The target was a GyrI-like domain-containing protein from Clostridium.

Target sequence: MPAATWAIFESSGALPNATQDLTIRIFTEWLLSTGYENTCASQLEIYPEGDIYSSDYKCEILIPFKK

Starting nanobody, numbered sequentially along the chain: QVQLVESGGGLVQAGGSLRLSCAASGRSLSIDTWGWYRQAPGKQRELVAAIRSSGRIRYGDFVKGRFTISRGNAKNTVYLQMNSLSVEDTAVYYCAASSLNLSYSSLDNDDLYQYWGQGTQVTVSS

All structures and binding effects described here were computed and would need experiments to confirm them.

The first variant carried valine in place of the binder's Leu100 and arginine in place of Gln114, and was predicted to bind far more weakly than the starting design, the initial baseline. Leu100 had rested against the target's Phe9, Arg25, Ile26 and Trp30, while Gln114 had hydrogen-bonded to its Glu29 and Ser33. No reliable binding arrangement emerged to show what became of these CDR3 contacts.

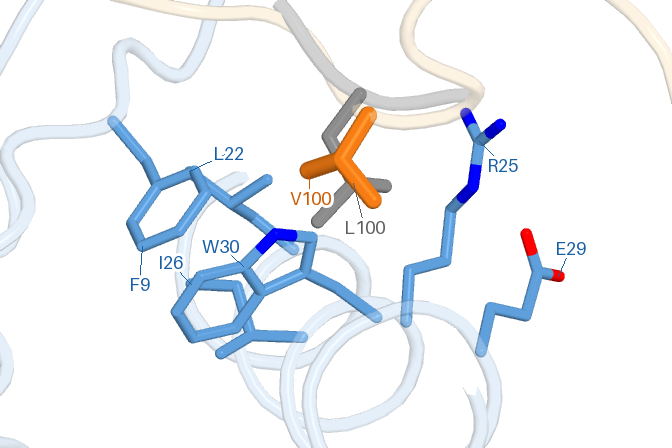
Valine in place of Leu100 near target Phe9, Ile26 and Trp30, with the old side chain gray, the new orange and target residues blue. The close-ups each come from a single predicted structure, whose polar contacts are dashed; the text follows the consensus of the predictions, so the two can differ.

A binder with phenylalanine in place of Ser103, isoleucine in place of Ser106, glutamine in place of Asp111 and histidine in place of Gln114 fell far below the baseline in predicted binding. Both serine hydroxyls had bonded to the backbone of target Ile8, and Asp111 had formed a salt bridge with target Lys67. The replacements could not offer that chemistry, though their placement was uncertain.

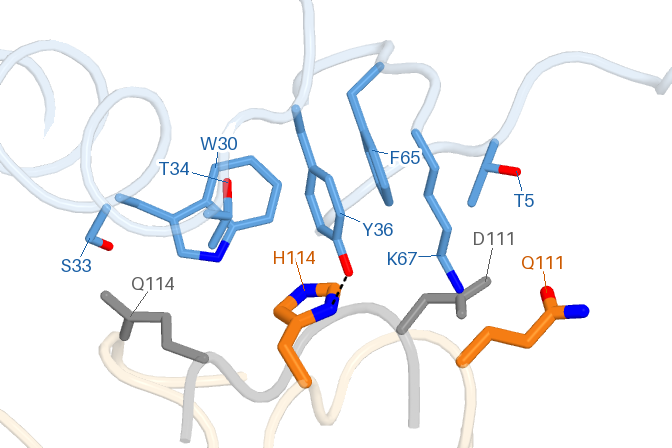
Histidine in place of Gln114 and glutamine in place of Asp111, near target Trp30, Ser33 and Lys67.

For threonine in place of Ser99, phenylalanine in place of Leu100, alanine in place of Leu102 and tyrosine in place of Asn109, the computed change in binding was a large decrease. Both leucines had touched target Phe9, so resizing them may have spoiled the fit, but the model was too uncertain to tell.

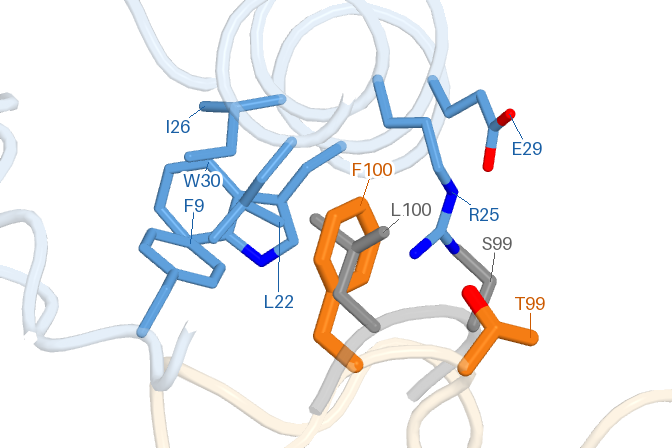
Phenylalanine in place of Leu100 and threonine in place of Ser99, near target Phe9, Arg25 and Glu29.

Against the baseline, a variant with arginine in place of Ser99, methionine in place of Leu100, lysine in place of Ser103 and tryptophan in place of Gln114 was predicted to bind far less tightly. It could not be placed reliably. Ser99 had hydrogen-bonded to target Arg25 and Glu29, and long cationic side chains may not have fitted either serine site.

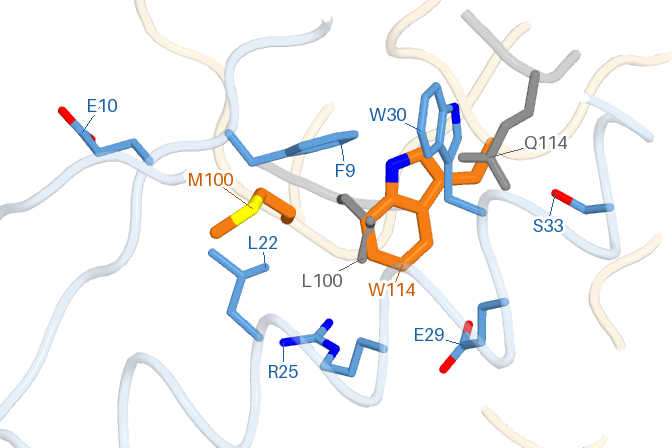
Tryptophan in place of Gln114 and methionine in place of Leu100, near target Phe9, Trp30 and Ser33.

With glycine in place of Ser103 and leucine in place of Tyr115, the nanobody was expected to bind worse. Glycine kept the backbone pairing with target Ile8 but lost serine's side-chain bond and packing there, while Leu115 gave up a marginal contact with target Ser33. New packing of Asp111 against target Tyr36 and Phe65 apparently did not compensate.

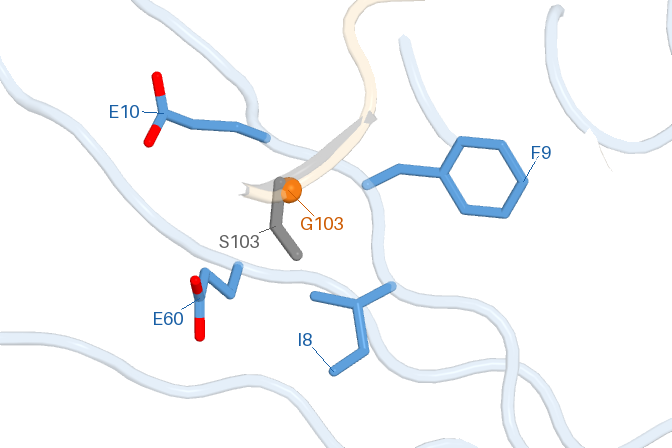
Glycine in place of Ser103, near target Ile8 and Glu60.

Alanine in place of Ser106 and tyrosine in place of Asp111 weakened the modelled interaction. Alanine lost the hydrogen bond to target Ile8. Tyrosine kept the backbone bond to target Tyr36 and lay against target Thr5, Phe65 and Lys67, but this packing may have been a poor exchange for the salt bridge.

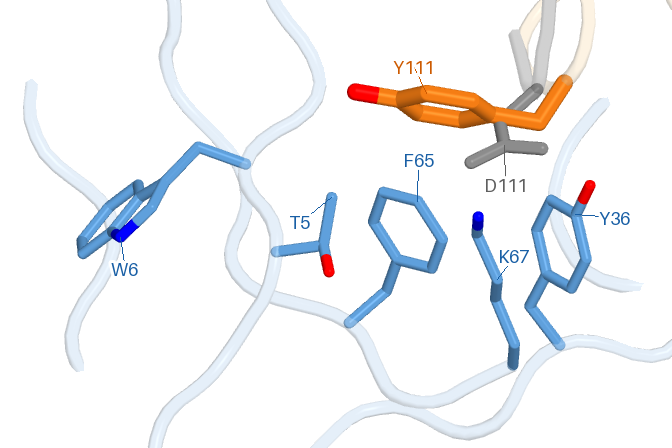
Tyrosine in place of Asp111, near target Thr5, Phe65 and Lys67.

The binder with tyrosine in place of Asp32 and lysine in place of Asp111 was predicted to underperform the baseline severely. The aspartates had paired with target Arg25 and Lys67, respectively. Repulsion between the two lysines was plausible, although no dependable structure supported it.

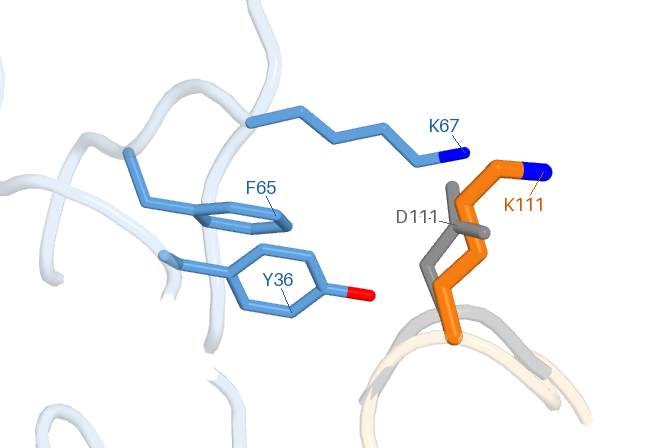
Lysine in place of Asp111, near target Tyr36, Phe65 and Lys67.

For histidine in place of both Leu100 and Ser103, computed binding dropped sharply, and the arrangement of the complex was unresolved. A polar ring may have suited neither leucine's largely hydrophobic patch nor serine's position against target Ile8.

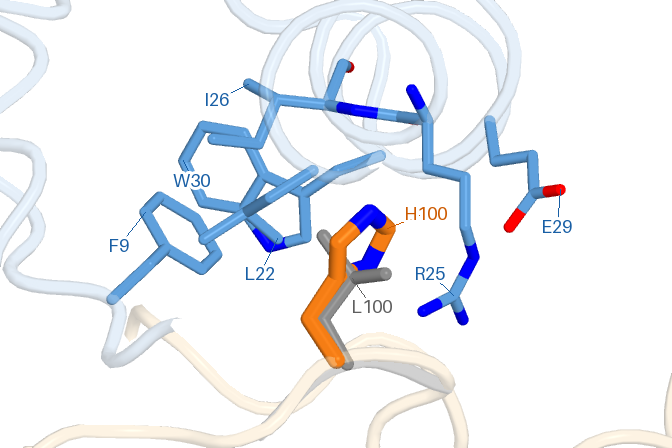
Histidine in place of Leu100, near target Phe9, Ile26 and Trp30.

Relative to the baseline, phenylalanine in place of both Arg52 and Leu102 gave weaker predicted binding. Phe102 still met target Phe9, but Phe52 in CDR2 only grazed target Glu10, arginine's former salt-bridge partner. The binder's Asn101, Ser103 and Ser106 also lost their side-chain bonds to the target backbone.

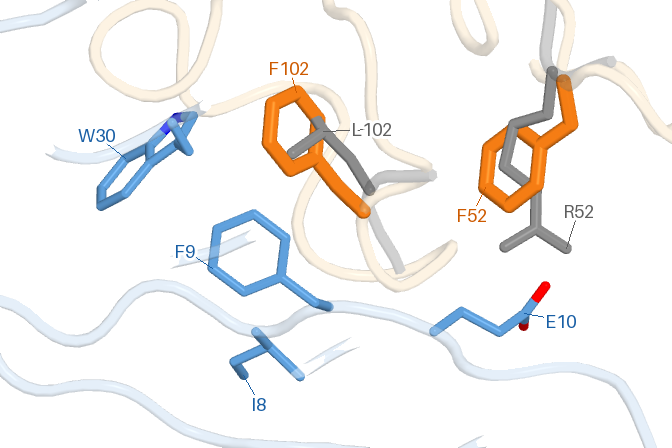
Phenylalanine in place of Leu102 and Arg52, near target Phe9 and Glu10.

With lysine in place of Asn101 and tryptophan in place of Ser106, the nanobody was expected to bind far worse. The larger side chains packed against target Glu10 and Ile8 instead of bonding to their backbones. Asp32 also lost its salt bridge to target Arg25, and Leu112 its packing on target Trp30, suggesting a wider disturbance.

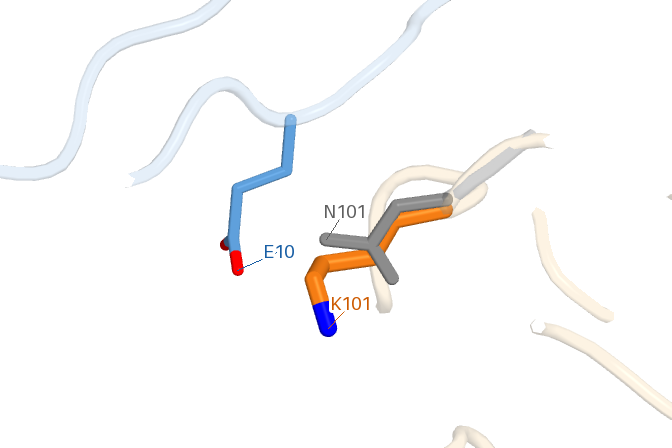
Lysine in place of Asn101, near target Glu10.

Aspartate in place of Asn101 and alanine in place of Ser106 strengthened the predicted interaction, and this variant became the baseline. The local contacts did not explain why: side-chain bonds to target Glu10 and Ile8 disappeared, and Asp101, while keeping its backbone pairing, brought a like charge near Glu10. Leu100 newly reached target Leu22 and Ser103 bonded to target Glu60, but both had also done so in the preceding variant.

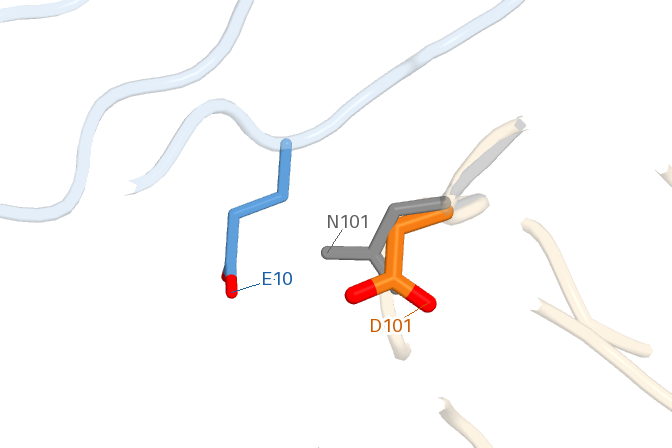
Aspartate in place of Asn101, near target Glu10.

The binder with asparagine in place of both Asp32 and Arg52 was predicted to outbind this baseline, and both mutations were carried forward. Position 32 only brushed target Arg25 before and after. Asn52 exchanged the salt bridge with target Glu10 for a hydrogen bond, while the binder's Ser54 gained contacts with target Glu10 and Lys58, and its Arg56 settled against Glu10. CDR2 as a whole may therefore have fitted better.

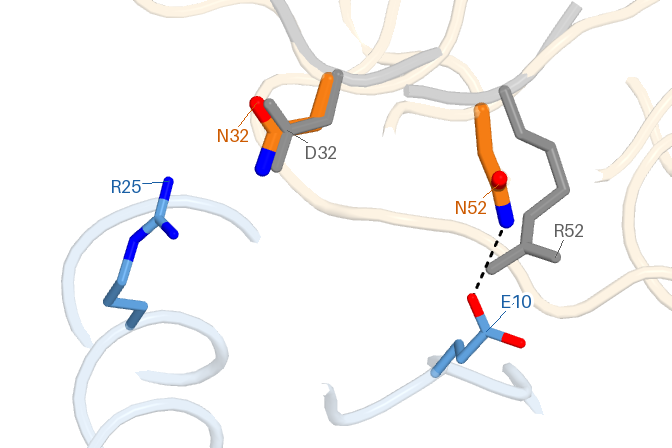
Asparagine in place of Arg52 and Asp32, near target Glu10 and Arg25.

For aspartate in place of Ser54, leucine in place of Arg56, glycine in place of Ser103 and tyrosine in place of Leu112, the computed change was a large loss of binding. No trustworthy complex resulted. Likely liabilities included losing Arg56's salt bridge to target Glu10, adding an acid nearby, and crowding Leu112's site on target Ala7, Trp30 and Phe65.

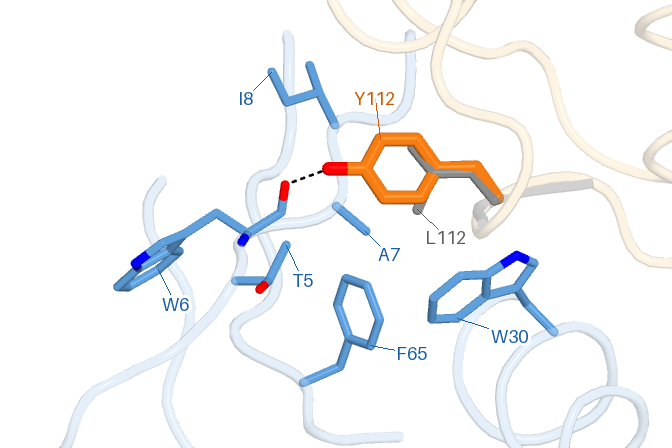
Tyrosine in place of Leu112, near target Ala7, Trp30 and Phe65.

Compared with the baseline, lysine in place of Ser99, valine in place of Leu100, tyrosine in place of Ser103 and methionine in place of Leu112 gave far weaker modelled binding. Both leucines contacting target Trp30 changed while two small residues grew, and without a credible structure these effects could not be separated.

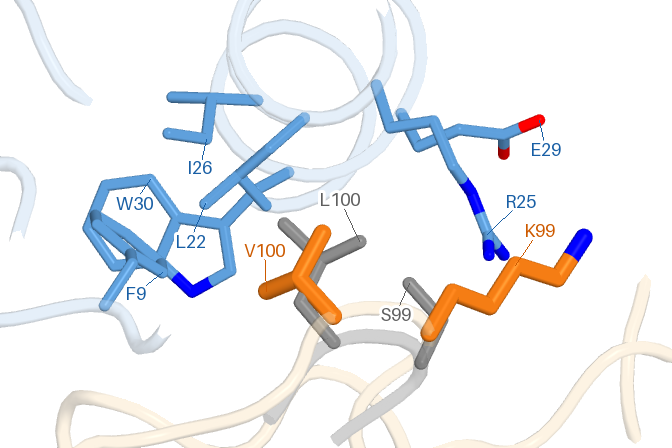
Valine in place of Leu100 and lysine in place of Ser99, near target Arg25, Glu29 and Trp30.

With threonine in place of Asn52 and aspartate in place of Asn109, the nanobody was expected to bind much worse. Thr52 lost the hydrogen bond to target Glu10, Asp109 lost a faint contact with target Trp6, and Ala106 no longer packed against target Ile8. These modest changes did not readily explain so large a decline.

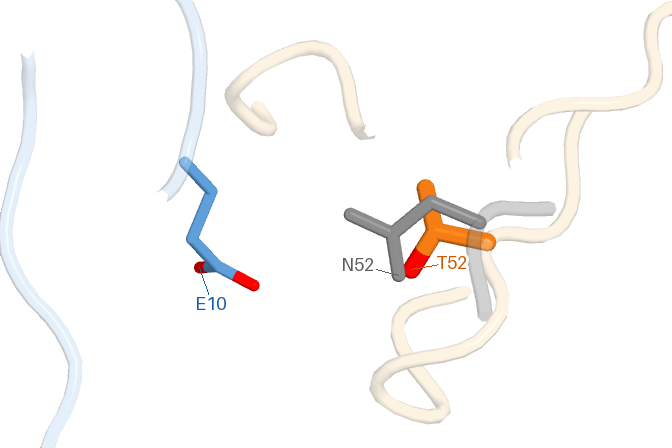
Threonine in place of Asn52, near target Glu10.

Glutamine in place of Arg56 and valine in place of Asn109 greatly weakened the predicted interaction. Neutral glutamine could not retain the salt bridge to target Glu10, and valine made no lasting contact. Asn52 also lost its bond to Glu10 and Ser54 its packing on target Lys58, suggesting that Arg56 had helped position CDR2.

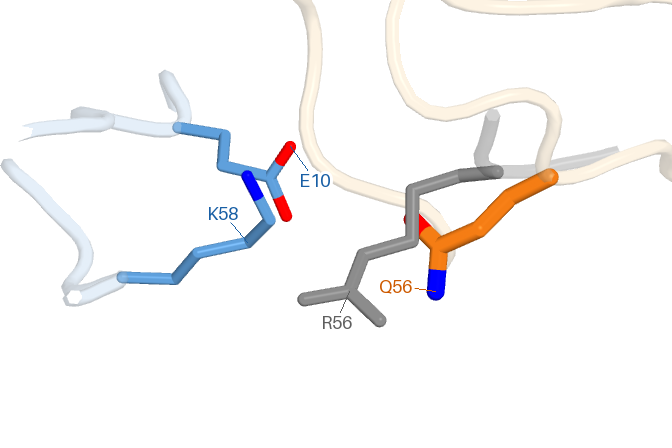
Glutamine in place of Arg56, near target Glu10 and Lys58.

A binder with glutamate in place of both Ser99 and Ser103, serine in place of Asp111 and threonine in place of Tyr115 was predicted to trail far behind the baseline. Its placement was uncertain, but the new acids may have been repelled by target Glu29 and Glu60, and serine could not form a salt bridge with target Lys67.

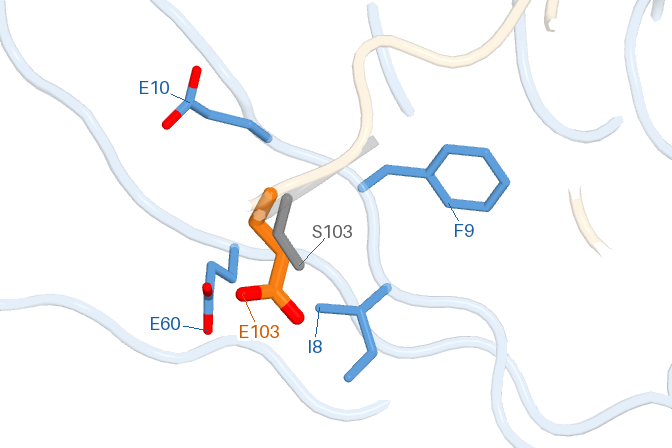
Glutamate in place of Ser103, laid onto the earlier design's pose near target Ile8 and Glu60.

For isoleucine in place of Ala106 and tyrosine in place of Asp111, computed binding fell steeply. Isoleucine added contact with target Ala7, and tyrosine with target Thr5 and Phe65, but the Lys67 salt bridge and Ser103's packing on target Glu60 were lost. Again, extra bulk seemed a poor substitute for the charge pair.

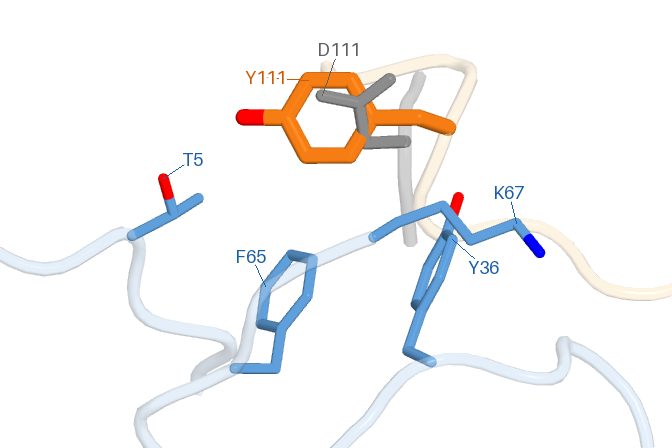
Tyrosine in place of Asp111, near target Thr5, Tyr36, Phe65 and Lys67.

Against the baseline, a variant with proline in place of Ile31, threonine in place of Asn52 and alanine in place of both Ser98 and Ser103 was predicted to bind more tightly, and all four mutations were kept. Ala103 lost the hydroxyl's bond but retained backbone pairing with target Ile8 and packing against Ile8 and Glu60. The other three new residues made no steady target contact, while Ser99 lost its bond to target Arg25 and Leu100 its packing on target Trp30. The contacts thus left the gain unexplained, and Thr52 had earlier accompanied a large predicted loss.

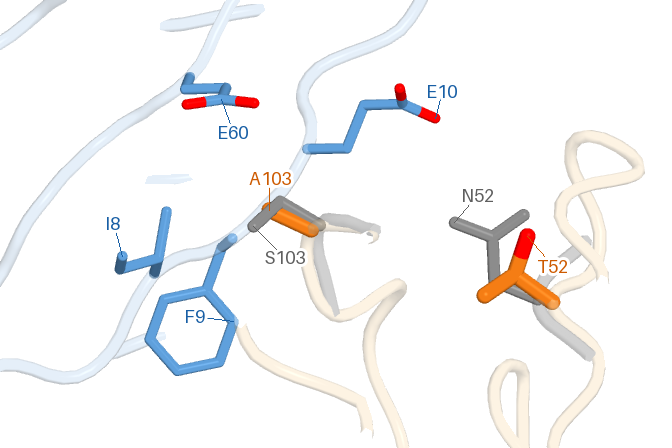
Alanine in place of Ser103 and threonine in place of Asn52, near target Ile8, Glu10 and Glu60.

This variant was the best overall, with a confidently modelled interface and far better predicted binding than the start.

Final sequence: QVQLVESGGGLVQAGGSLRLSCAASGRSLSPNTWGWYRQAPGKQRELVAAITSSGRIRYGDFVKGRFTISRGNAKNTVYLQMNSLSVEDTAVYYCAAASLDLAYSALDNDDLYQYWGQGTQVTVSS

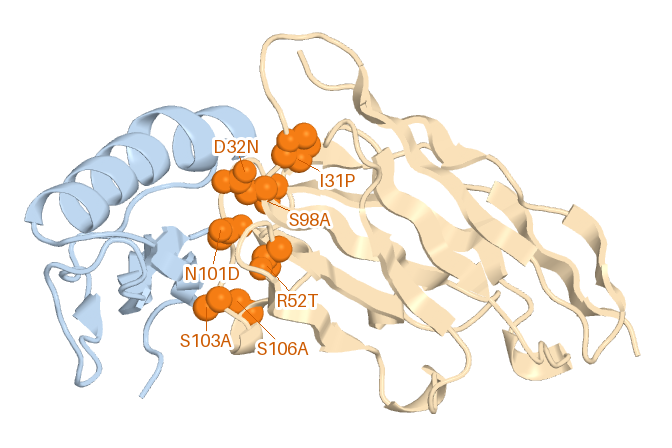
The final complex, with the target pale blue, the binder pale orange and side chains that differ from the start as orange spheres.

The predictions favored a binder whose CDR3 paired backbone to backbone with the target strand at Ile8 and Glu10, using a small residue at position 103 and a short one at 101, here alanine and aspartate, with alanine nearby at 106. They favored leucines at 100, 102 and 112 over the hydrophobic surface around target Phe9, Ile26, Trp30 and Phe65. Around this core, the preferred binder matched Asp111 to target Lys67, Arg56 and Ser54 to target Glu10, and the hydrogen-bonding Ser99 and Gln114 to target Glu29 and Ser33.

The predictions disfavored variants that put bulky residues at binder positions 99, 103 or 106, replaced the interface leucines, or removed the charge at 56 or 111. Because every variant combined mutations, these preferences were inferred from recurring patterns, and none was isolated to a single residue.